The target is the transcriptional repressor TraM from Brucella intermedia.

Target sequence: MGREDLESLAVDALVEHRKLAAKAEALFGDLPEEQRNGSSPGGPAYLGYVKAMIAMHAQMTALSSLLGVLGYVPAVPEP

Starting nanobody, numbered sequentially along the chain: QVQLQESGGGLVQPGGSLRLSCAASGTIGRLDNAGWYRQAPGKERELVASINNDGDLKYAESVEGRFTISRDNVKNTLYLQMNSLKPEDTAMYYCRDLILNSWGQGTQVTVSS

This is the structural model for those sequences.
Amino acid sequence: MGREDLESLAVDALVEHRKLAAKAEALFGDLPEEQRNGSSPGGPAYLGYVKAMIAMHAQMTALSSLLGVLGYVPAVPEP
Amino acid sequence: QVQLQESGGGLVQPGGSLRLSCAASGTIGRLDNAGWYRQAPGKERELVASINNDGDLKYAESVEGRFTISRDNVKNTLYLQMNSLKPEDTAMYYCRDLILNSWGQGTQVTVSS
């Protein structure tokens, strides 16, 4: 696989990672303060946030592998 | 959102040392691929040092041997140890998260001639 193809995969993975991060951030911000500060964790909203965090971190593993092979973090083109 | 806050800048004599810190806060900050950049007045922002997820380090030629980048993953903090400072190192220093493309507000380093 050539560098152009690796870079394209890494750019796509960066875009996906940023979407997952934004989703996790949004779900965190929607939690009641006592859940955000950890004094009352649990329930469906908190579980939704935890699932989003798991998805984001799991995807980061694949992204890290791609970046390790590519050797640099490519620029993500802006629309 | 990741929030990056630099600290440790200041006024120092030539030959002196400073240690910059960059604290990442928020639920998603990890500094897995991060670096220090600097911008002197009238110049473009340039890479000073970077560290990737594997711990590989890169340095600008002008600072190699004098500056050391490091990361504390427990504190989620990026450091830049600057030794043997020169007047040409005078700049605003910025921390950057390359994954999220996030920048700090910067910390001023001034080396008196």
């Amino acid at each position: 696989m050539g560098r152009e193809d690796l870079e394209s995969l890494a750019v796509d993975a960066l875009v996906e990672h940023r979407k997952l991060a934004a989703k996790a951030e949004a779900l965190f911000g929607d939690l009641p303060e006592e859940q955000r500060n950890g004094s009352s964790p649990g329930g469906p909203a908190y579980l939704g946030y935890v699932k989003a965090m798991i998805a984001m971190h799991a995807q980061m593993t694949a992204l890290s592998s791609l970046l390790g092979v590519l050797g640099y973090v490519p620029a993500v083109p802006e629309p | 959102q990741v929030q990056l806050q630099e600290s440790g800048g200041g006024l120092v004599q030539p030959g002196g040392s400073l240690r910059l810190s960059c604290a990442a806060s928020g639920t998603i900050g990890r500094l897995d691929n991060a670096g220090w950049y600097r911008q002197a007045p009238g110049k473009e922002r340039e890479l000073v040092a970077s560290i990737n997820n594997d711990g590989d380090l890169k340095y600008a030629e002008s600072v190699e041997g004098r500056f050391t980048i490091s990361r504390d993953n427990v504190k989620n903090t990026l450091y830049l140890q600057m030794n043997s400072l020169k007047p040409e190192d005078t700049a605003m220093y910025y921390c950057r998260d390359l994954i999220l493309n996030s920048w700090g507000q910067g910390t001023q380093v001034t080396v008196s001639s």

All structures and binding effects described here were computed, not measured.

## Step 1: Leu100Phe

With Leu100Phe in place, predicted binding fell sharply. Leu100, in the binder's CDR3, had only grazed target His17, Arg18 and Ala21, and with phenylalanine there the nanobody could not be placed reliably. That left no new contacts to explain the loss, and the starting design remained the running best.

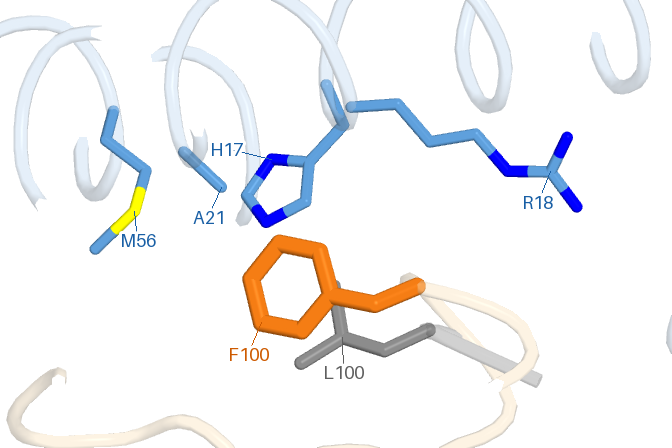
Leu100Phe, with the old side chain in gray, the new one in orange, and target His17, Arg18, Ala21 and Met56 in blue. Here and below, any dashes link polar atoms that lie close in one sampled model; the text follows the consensus of the predictions, so the two can differ.

## Step 2: Asn33Tyr/Leu98Gln

Under Asn33Tyr/Leu98Gln, the modelled interface became stronger. In CDR1, Asn33 had rested against target Val73 alone, whereas Tyr33 also reached Met60 and Leu67. In CDR3, Gln98 kept the leucine's contact with target Val73 and added a backbone hydrogen bond to Arg18. An aromatic ring covering more nonpolar surface is an attractive explanation, although the two changes were not separated. Both were carried forward.

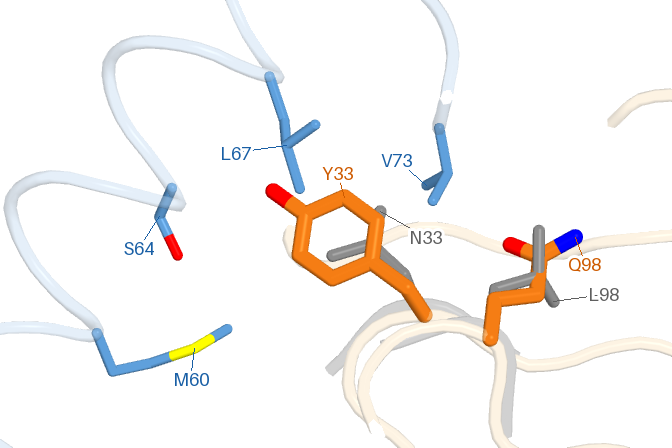
Asn33Tyr/Leu98Gln beside target Met60, Ser64, Leu67 and Val73.

## Step 3: Arg30Val

The complex bearing Arg30Val was predicted to be looser than that of the running best. Arg30 in CDR1 had both lain against target His57 and hydrogen-bonded to it, while valine made no lasting contact with the target. A short, nonpolar side chain presumably offered neither the reach nor the polar tip for this site, and Arg30 stayed.

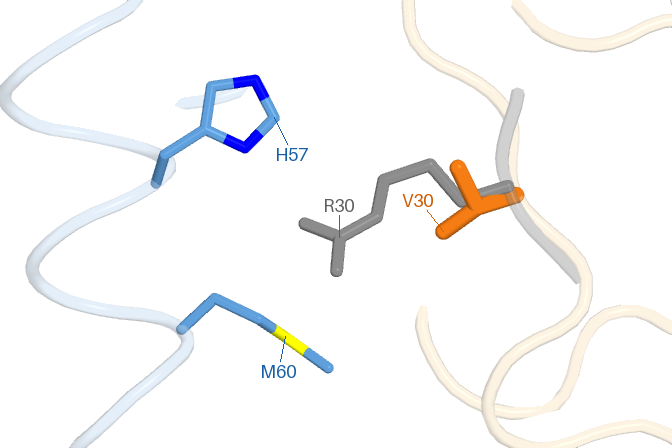
Arg30Val with target His57 and Met60.

## Step 4: Asp32Tyr/Asn101Tyr

The predicted effect of Asp32Tyr/Asn101Tyr was much weaker binding. Both residues had been peripheral, with Asp32 in CDR1 brushing target Met60 and Asn101 in CDR3 brushing target Arg18. With two tyrosines, no dependable binding mode emerged. Either ring may have been hard to accommodate in place of a small polar group, and neither was kept.

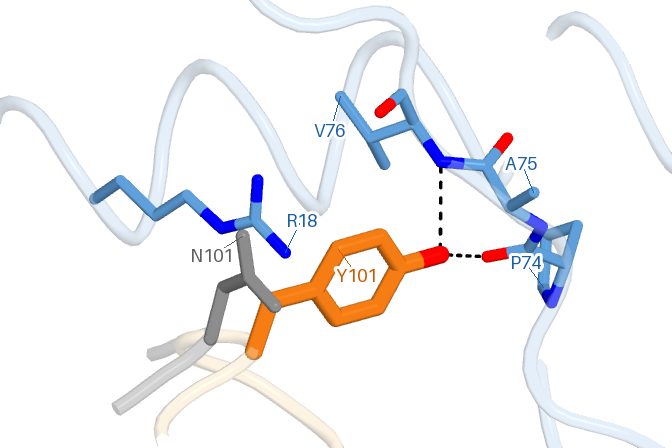
Asn101Tyr near target Arg18, Pro74, Ala75 and Val76.

## Step 5: Arg30Ala/Tyr33Arg

With Arg30Ala/Tyr33Arg in CDR1, computed binding dropped steeply, and the binder's position became uncertain. Alanine removed the side chain that had bonded to target His57, while arginine put a charge where Tyr33 had covered target Met60, Leu67 and Val73. Both were plausibly harmful, in unknown shares, and the pair was discarded.

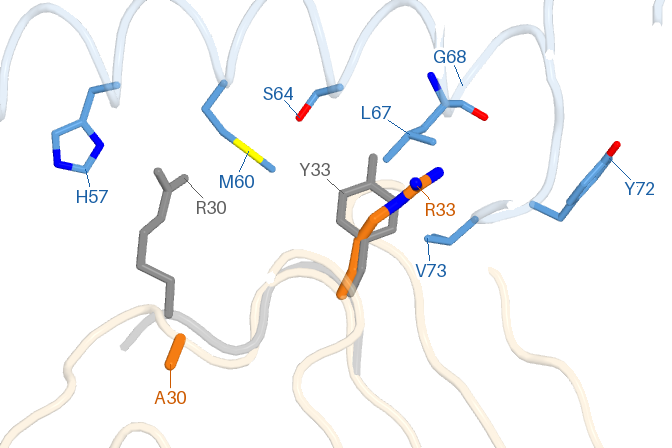
The Arg30Ala/Tyr33Arg variant laid onto the earlier design's pose, with target His57, Met60, Leu67 and Val73.

## Step 6: Asp32Ala/Leu100Ile

Under Asp32Ala/Leu100Ile, the interface was predicted to weaken. Binder Ala32 skimmed target Met60 much as the aspartate had, and Ile100 stayed lightly in touch with target His17 and Arg18 but no longer reached Ala21. So small a difference in contacts hardly explains the result, which could also reflect the lost charge or the altered branching. The running best was unchanged.

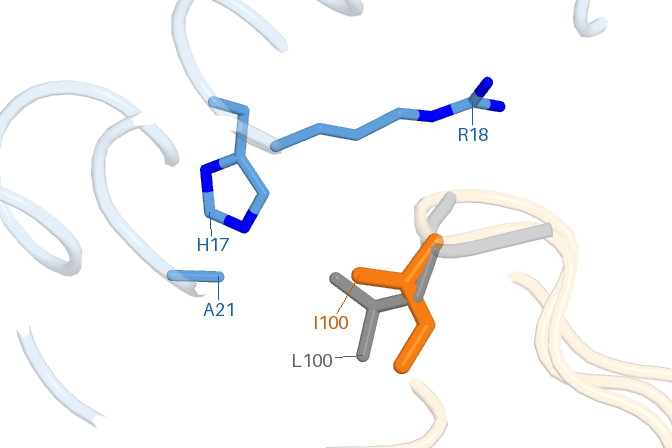
Leu100Ile beside target His17, Arg18 and Ala21.

## Step 7: Tyr33Thr/Gln98Phe

The modelled complex with Tyr33Thr/Gln98Phe was far looser than with the running best and had no trustworthy geometry. Threonine was probably too short to span target Met60, Leu67 and Val73 as the tyrosine had. Phenylalanine, meanwhile, added a rigid ring where binder Gln98 had met target Val73 and Arg18. The loss could not be assigned to either alone, and both were dropped.

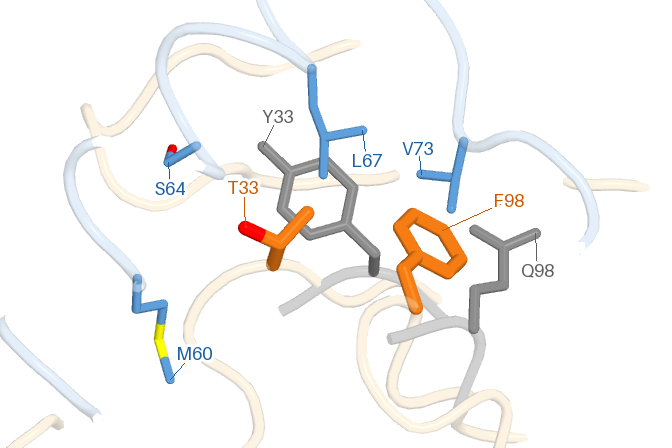
Tyr33Thr/Gln98Phe with target Met60, Ser64, Leu67 and Val73.

## Step 8: Leu100Met/Asn101Phe

The expected effect of Leu100Met/Asn101Phe was a large loss of binding. These CDR3 neighbours had made only glancing contacts, Leu100 with target His17, Arg18 and Ala21, and Asn101 with Arg18. The variant could not be positioned with confidence and was set aside. As in step 4, it carried a ring at binder position 101, but again alongside another change.

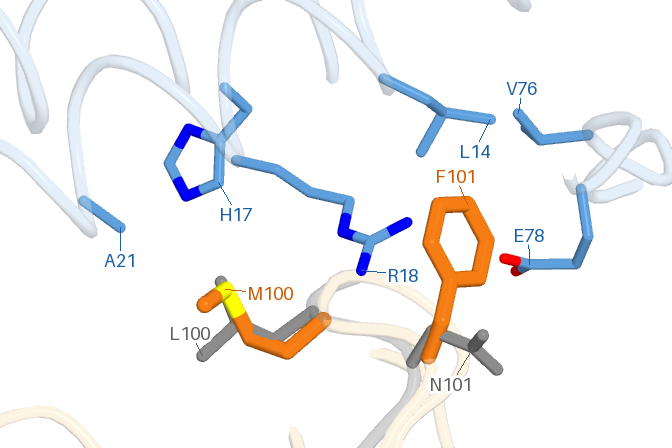
Leu100Met/Asn101Phe among target Leu14, His17, Arg18, Ala21, Val76 and Glu78.

## Step 9: Asn101Tyr

With Asn101Tyr alone, predicted binding fell heavily, and again no reliable complex emerged. This change was therefore enough to produce a loss like that of step 4, leaving the effect of Asp32Tyr unknown. The faint contact between binder Asn101 and target Arg18 does not explain such sensitivity. Perhaps the asparagine helped CDR3 hold its shape, and it was retained.

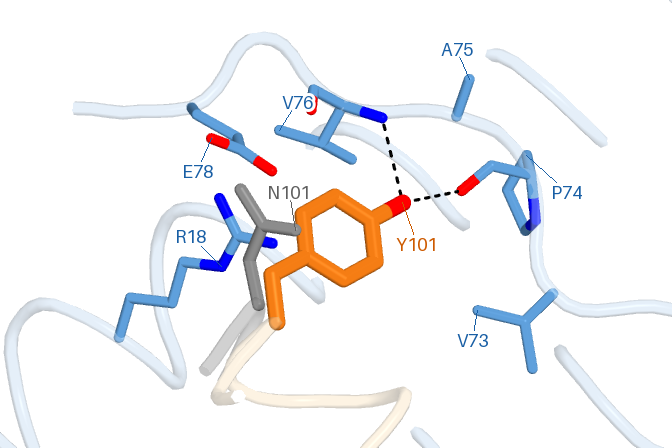
Asn101Tyr with target Arg18, Val73, Pro74, Ala75, Val76 and Glu78.

## Step 10: Leu100Gln

Under Leu100Gln, the computed interface became weaker. The glutamine formed a hydrogen bond to target His17 but gave up the leucine's light contacts with Arg18 and Ala21. An amide must shed water to make such a bond, so the gain may not have repaid the loss of a nonpolar side chain against this helix. The change was not kept.

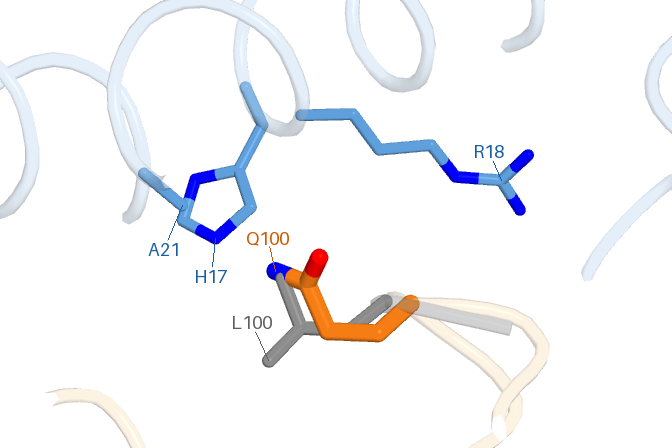
Leu100Gln facing target His17, Arg18 and Ala21.

## Step 11: Arg30Asn/Gln98Arg

The binder bearing Arg30Asn/Gln98Arg was expected to form a looser complex than the running best. Asn30 lost hold of target His57 and found no steady substitute, much like the valine in step 3. Arg98 still leaned on target Val73, but without the backbone hydrogen bond to Arg18. Elsewhere, Lys58 in CDR2 lost its hydrogen bond to the backbone of target Gly71, suggesting that the disturbance spread beyond the changed residues. Neither change went forward.

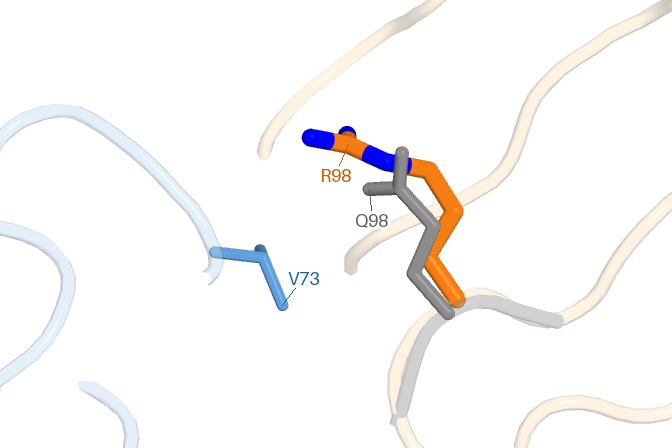
Gln98Arg next to target Val73.

## Step 12: Ile28Val

The predicted effect of Ile28Val was stronger binding. This CDR1 residue sat against target Ala21 and Met56 both before and after, so the contacts do not account for the gain. Valine keeps the branched, nonpolar character of isoleucine with one carbon fewer, which may have let the loop settle more comfortably. The variant became the running best.

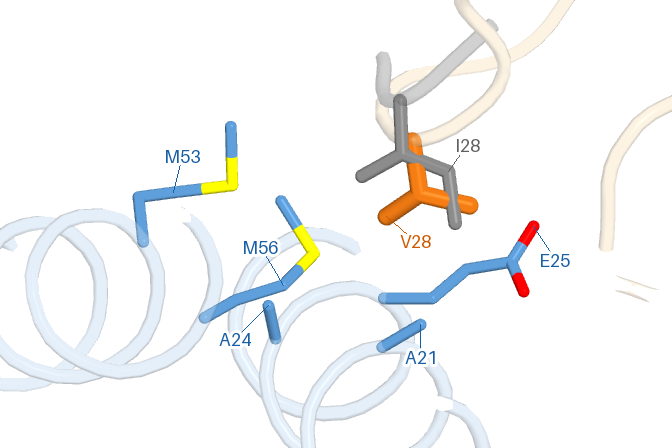
Ile28Val among target Ala21, Ala24, Glu25, Met53 and Met56.

## Step 13: Thr27Gly/Asn101Met

With Thr27Gly/Asn101Met in place, modelled binding fell a long way, and the nanobody had no well-defined placement. Glycine removed the CDR1 side chain that had rested on target Phe28 and may have loosened the loop. Methionine replaced binder Asn101, which had already looked sensitive in step 9. Either could have been responsible, and both were rejected.

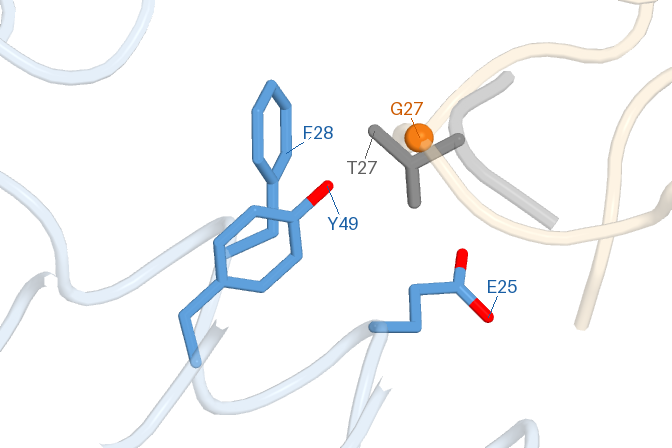
Thr27Gly near target Glu25, Phe28 and Tyr49.

## Step 14: Leu100Phe

Under Leu100Phe, the predicted interface this time became stronger. Where leucine had merely grazed target His17, Arg18 and Ala21, the ring packed against Arg18 and Ala21, and a flat aromatic face is generally a good partner for arginine. Binder Gln98 lost its backbone hydrogen bond to target Arg18, so that bond was apparently dispensable here. Phe100 joined the running best.

The same change had fared very badly in step 1, and the two backgrounds differed only by Asn33Tyr, Leu98Gln and Ile28Val. Some or all of these presumably seated the binder in a way that let it use the ring.

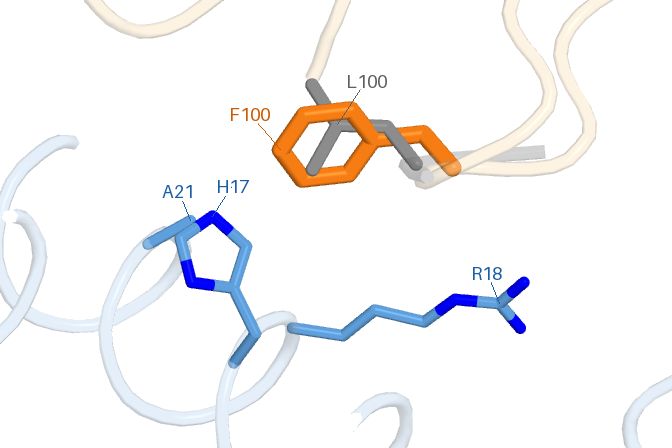
Leu100Phe beside target His17, Arg18 and Ala21.

## Step 15: Thr27Leu/Asn53Asp

The complex with Thr27Leu/Asn53Asp was computed to be tighter than with the running best. Leu27 in CDR1 kept the contact with target Phe28 and extended to Glu25 and Met53, as suits a larger nonpolar side chain. In CDR2, Asp53 turned a marginal contact with target Ser64 into a hydrogen bond, a carboxylate being a good acceptor for a hydroxyl. Either or both may have supplied the gain, and they were carried forward together.

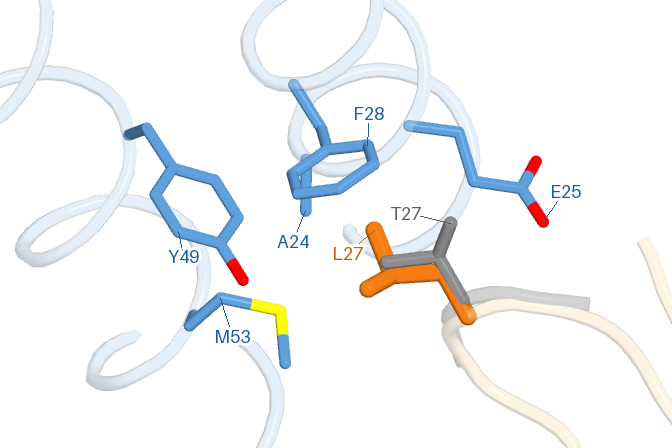
Thr27Leu among target Ala24, Glu25, Phe28, Tyr49 and Met53.

## Step 16: Ile99Leu/Phe100Leu

The expected effect of Ile99Leu/Phe100Leu was much weaker binding. In CDR3, Leu99 preserved the backbone hydrogen bond to target Arg18 but exchanged the isoleucine's packing against Leu14 and Met60 for Leu63. Leu100 returned to light contact with target His17, Arg18 and Ala21.

Binder Tyr33 also came off target Met60 and gained a hydrogen bond to Ser64, while binder Gln98 recovered its backbone bond to target Arg18. The added hydrogen bonds seemingly could not make up for the lost packing, and the running best stood.

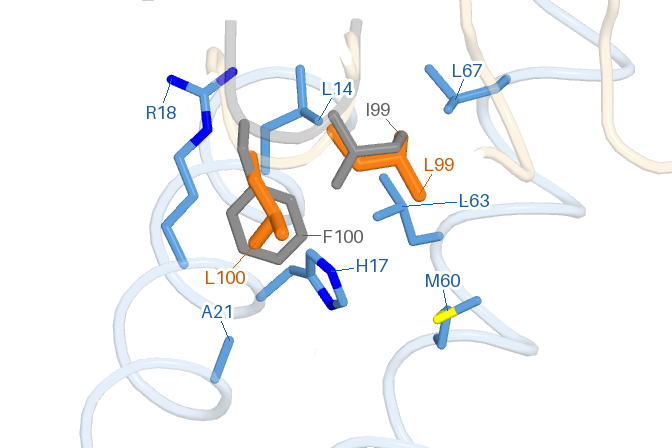
Ile99Leu/Phe100Leu with target Leu14, His17, Arg18, Ala21, Met60 and Leu63.

## Step 17: Phe100Thr

With Phe100Thr in place, predicted binding dropped markedly. Threonine scarcely reached target Arg18 and lost Ala21, both of which the ring had covered. Over in CDR1, Arg30 also lost its hydrogen bond and packing with target His57, suggesting that Phe100 had helped to position the binder as a whole. The phenylalanine stayed.

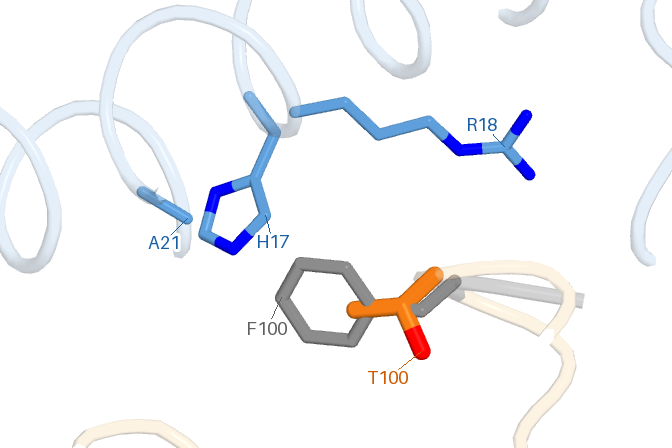
Phe100Thr near target His17, Arg18 and Ala21.

## The final design

The overall best was the design from step 15, carrying Thr27Leu/Ile28Val/Asn33Tyr/Asn53Asp/Leu98Gln/Leu100Phe. It was predicted to bind far better than the starting nanobody, and its interface was modelled with confidence.

Final sequence: QVQLQESGGGLVQPGGSLRLSCAASGLVGRLDYAGWYRQAPGKERELVASINDDGDLKYAESVEGRFTISRDNVKNTLYLQMNSLKPEDTAMYYCRDQIFNSWGQGTQVTVSS

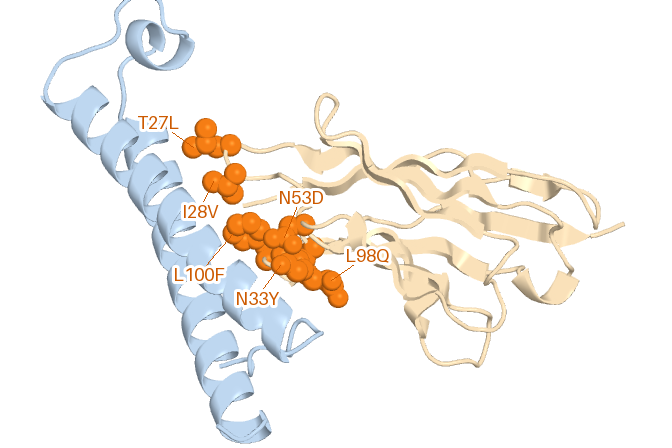
The whole final complex, with the target in pale blue, the binder in pale orange and the side chains that differ from the start as orange spheres.

## What TraM wants from a binder

The predictions favored well-fitted nonpolar side chains along the target's helices. In CDR1, that meant leucine at 27 against target Glu25, Phe28 and Met53, a compact valine at 28 against Ala21, Glu25 and Met56, and tyrosine at 33 across Met60, Leu67 and Val73. In CDR3, it meant isoleucine at 99 against target Leu14 and Met60 and, once the earlier changes were present, phenylalanine at 100 against Arg18 and Ala21. Binder Gln98 sat alongside them on target Val73.

The favored polar contacts came from a long arginine at binder position 30 to target His57, from Asp53 to target Ser64, and from Lys58 to the backbone of target Gly71. The backbones of binder Gln1 and Ile99 also bonded to target Glu25 and Arg18, respectively. The preferences at binder positions 27, 33, 53, 98 and 99 rested on paired changes, and positions 1 and 58 were never varied.

The predictions argued against shortening binder Arg30, giving up the ring at 33, placing a polar side chain at 100, or replacing Asn101 with something bulky. They also disfavored trading packing for extra hydrogen bonds, since variants that made that exchange were expected to bind more weakly.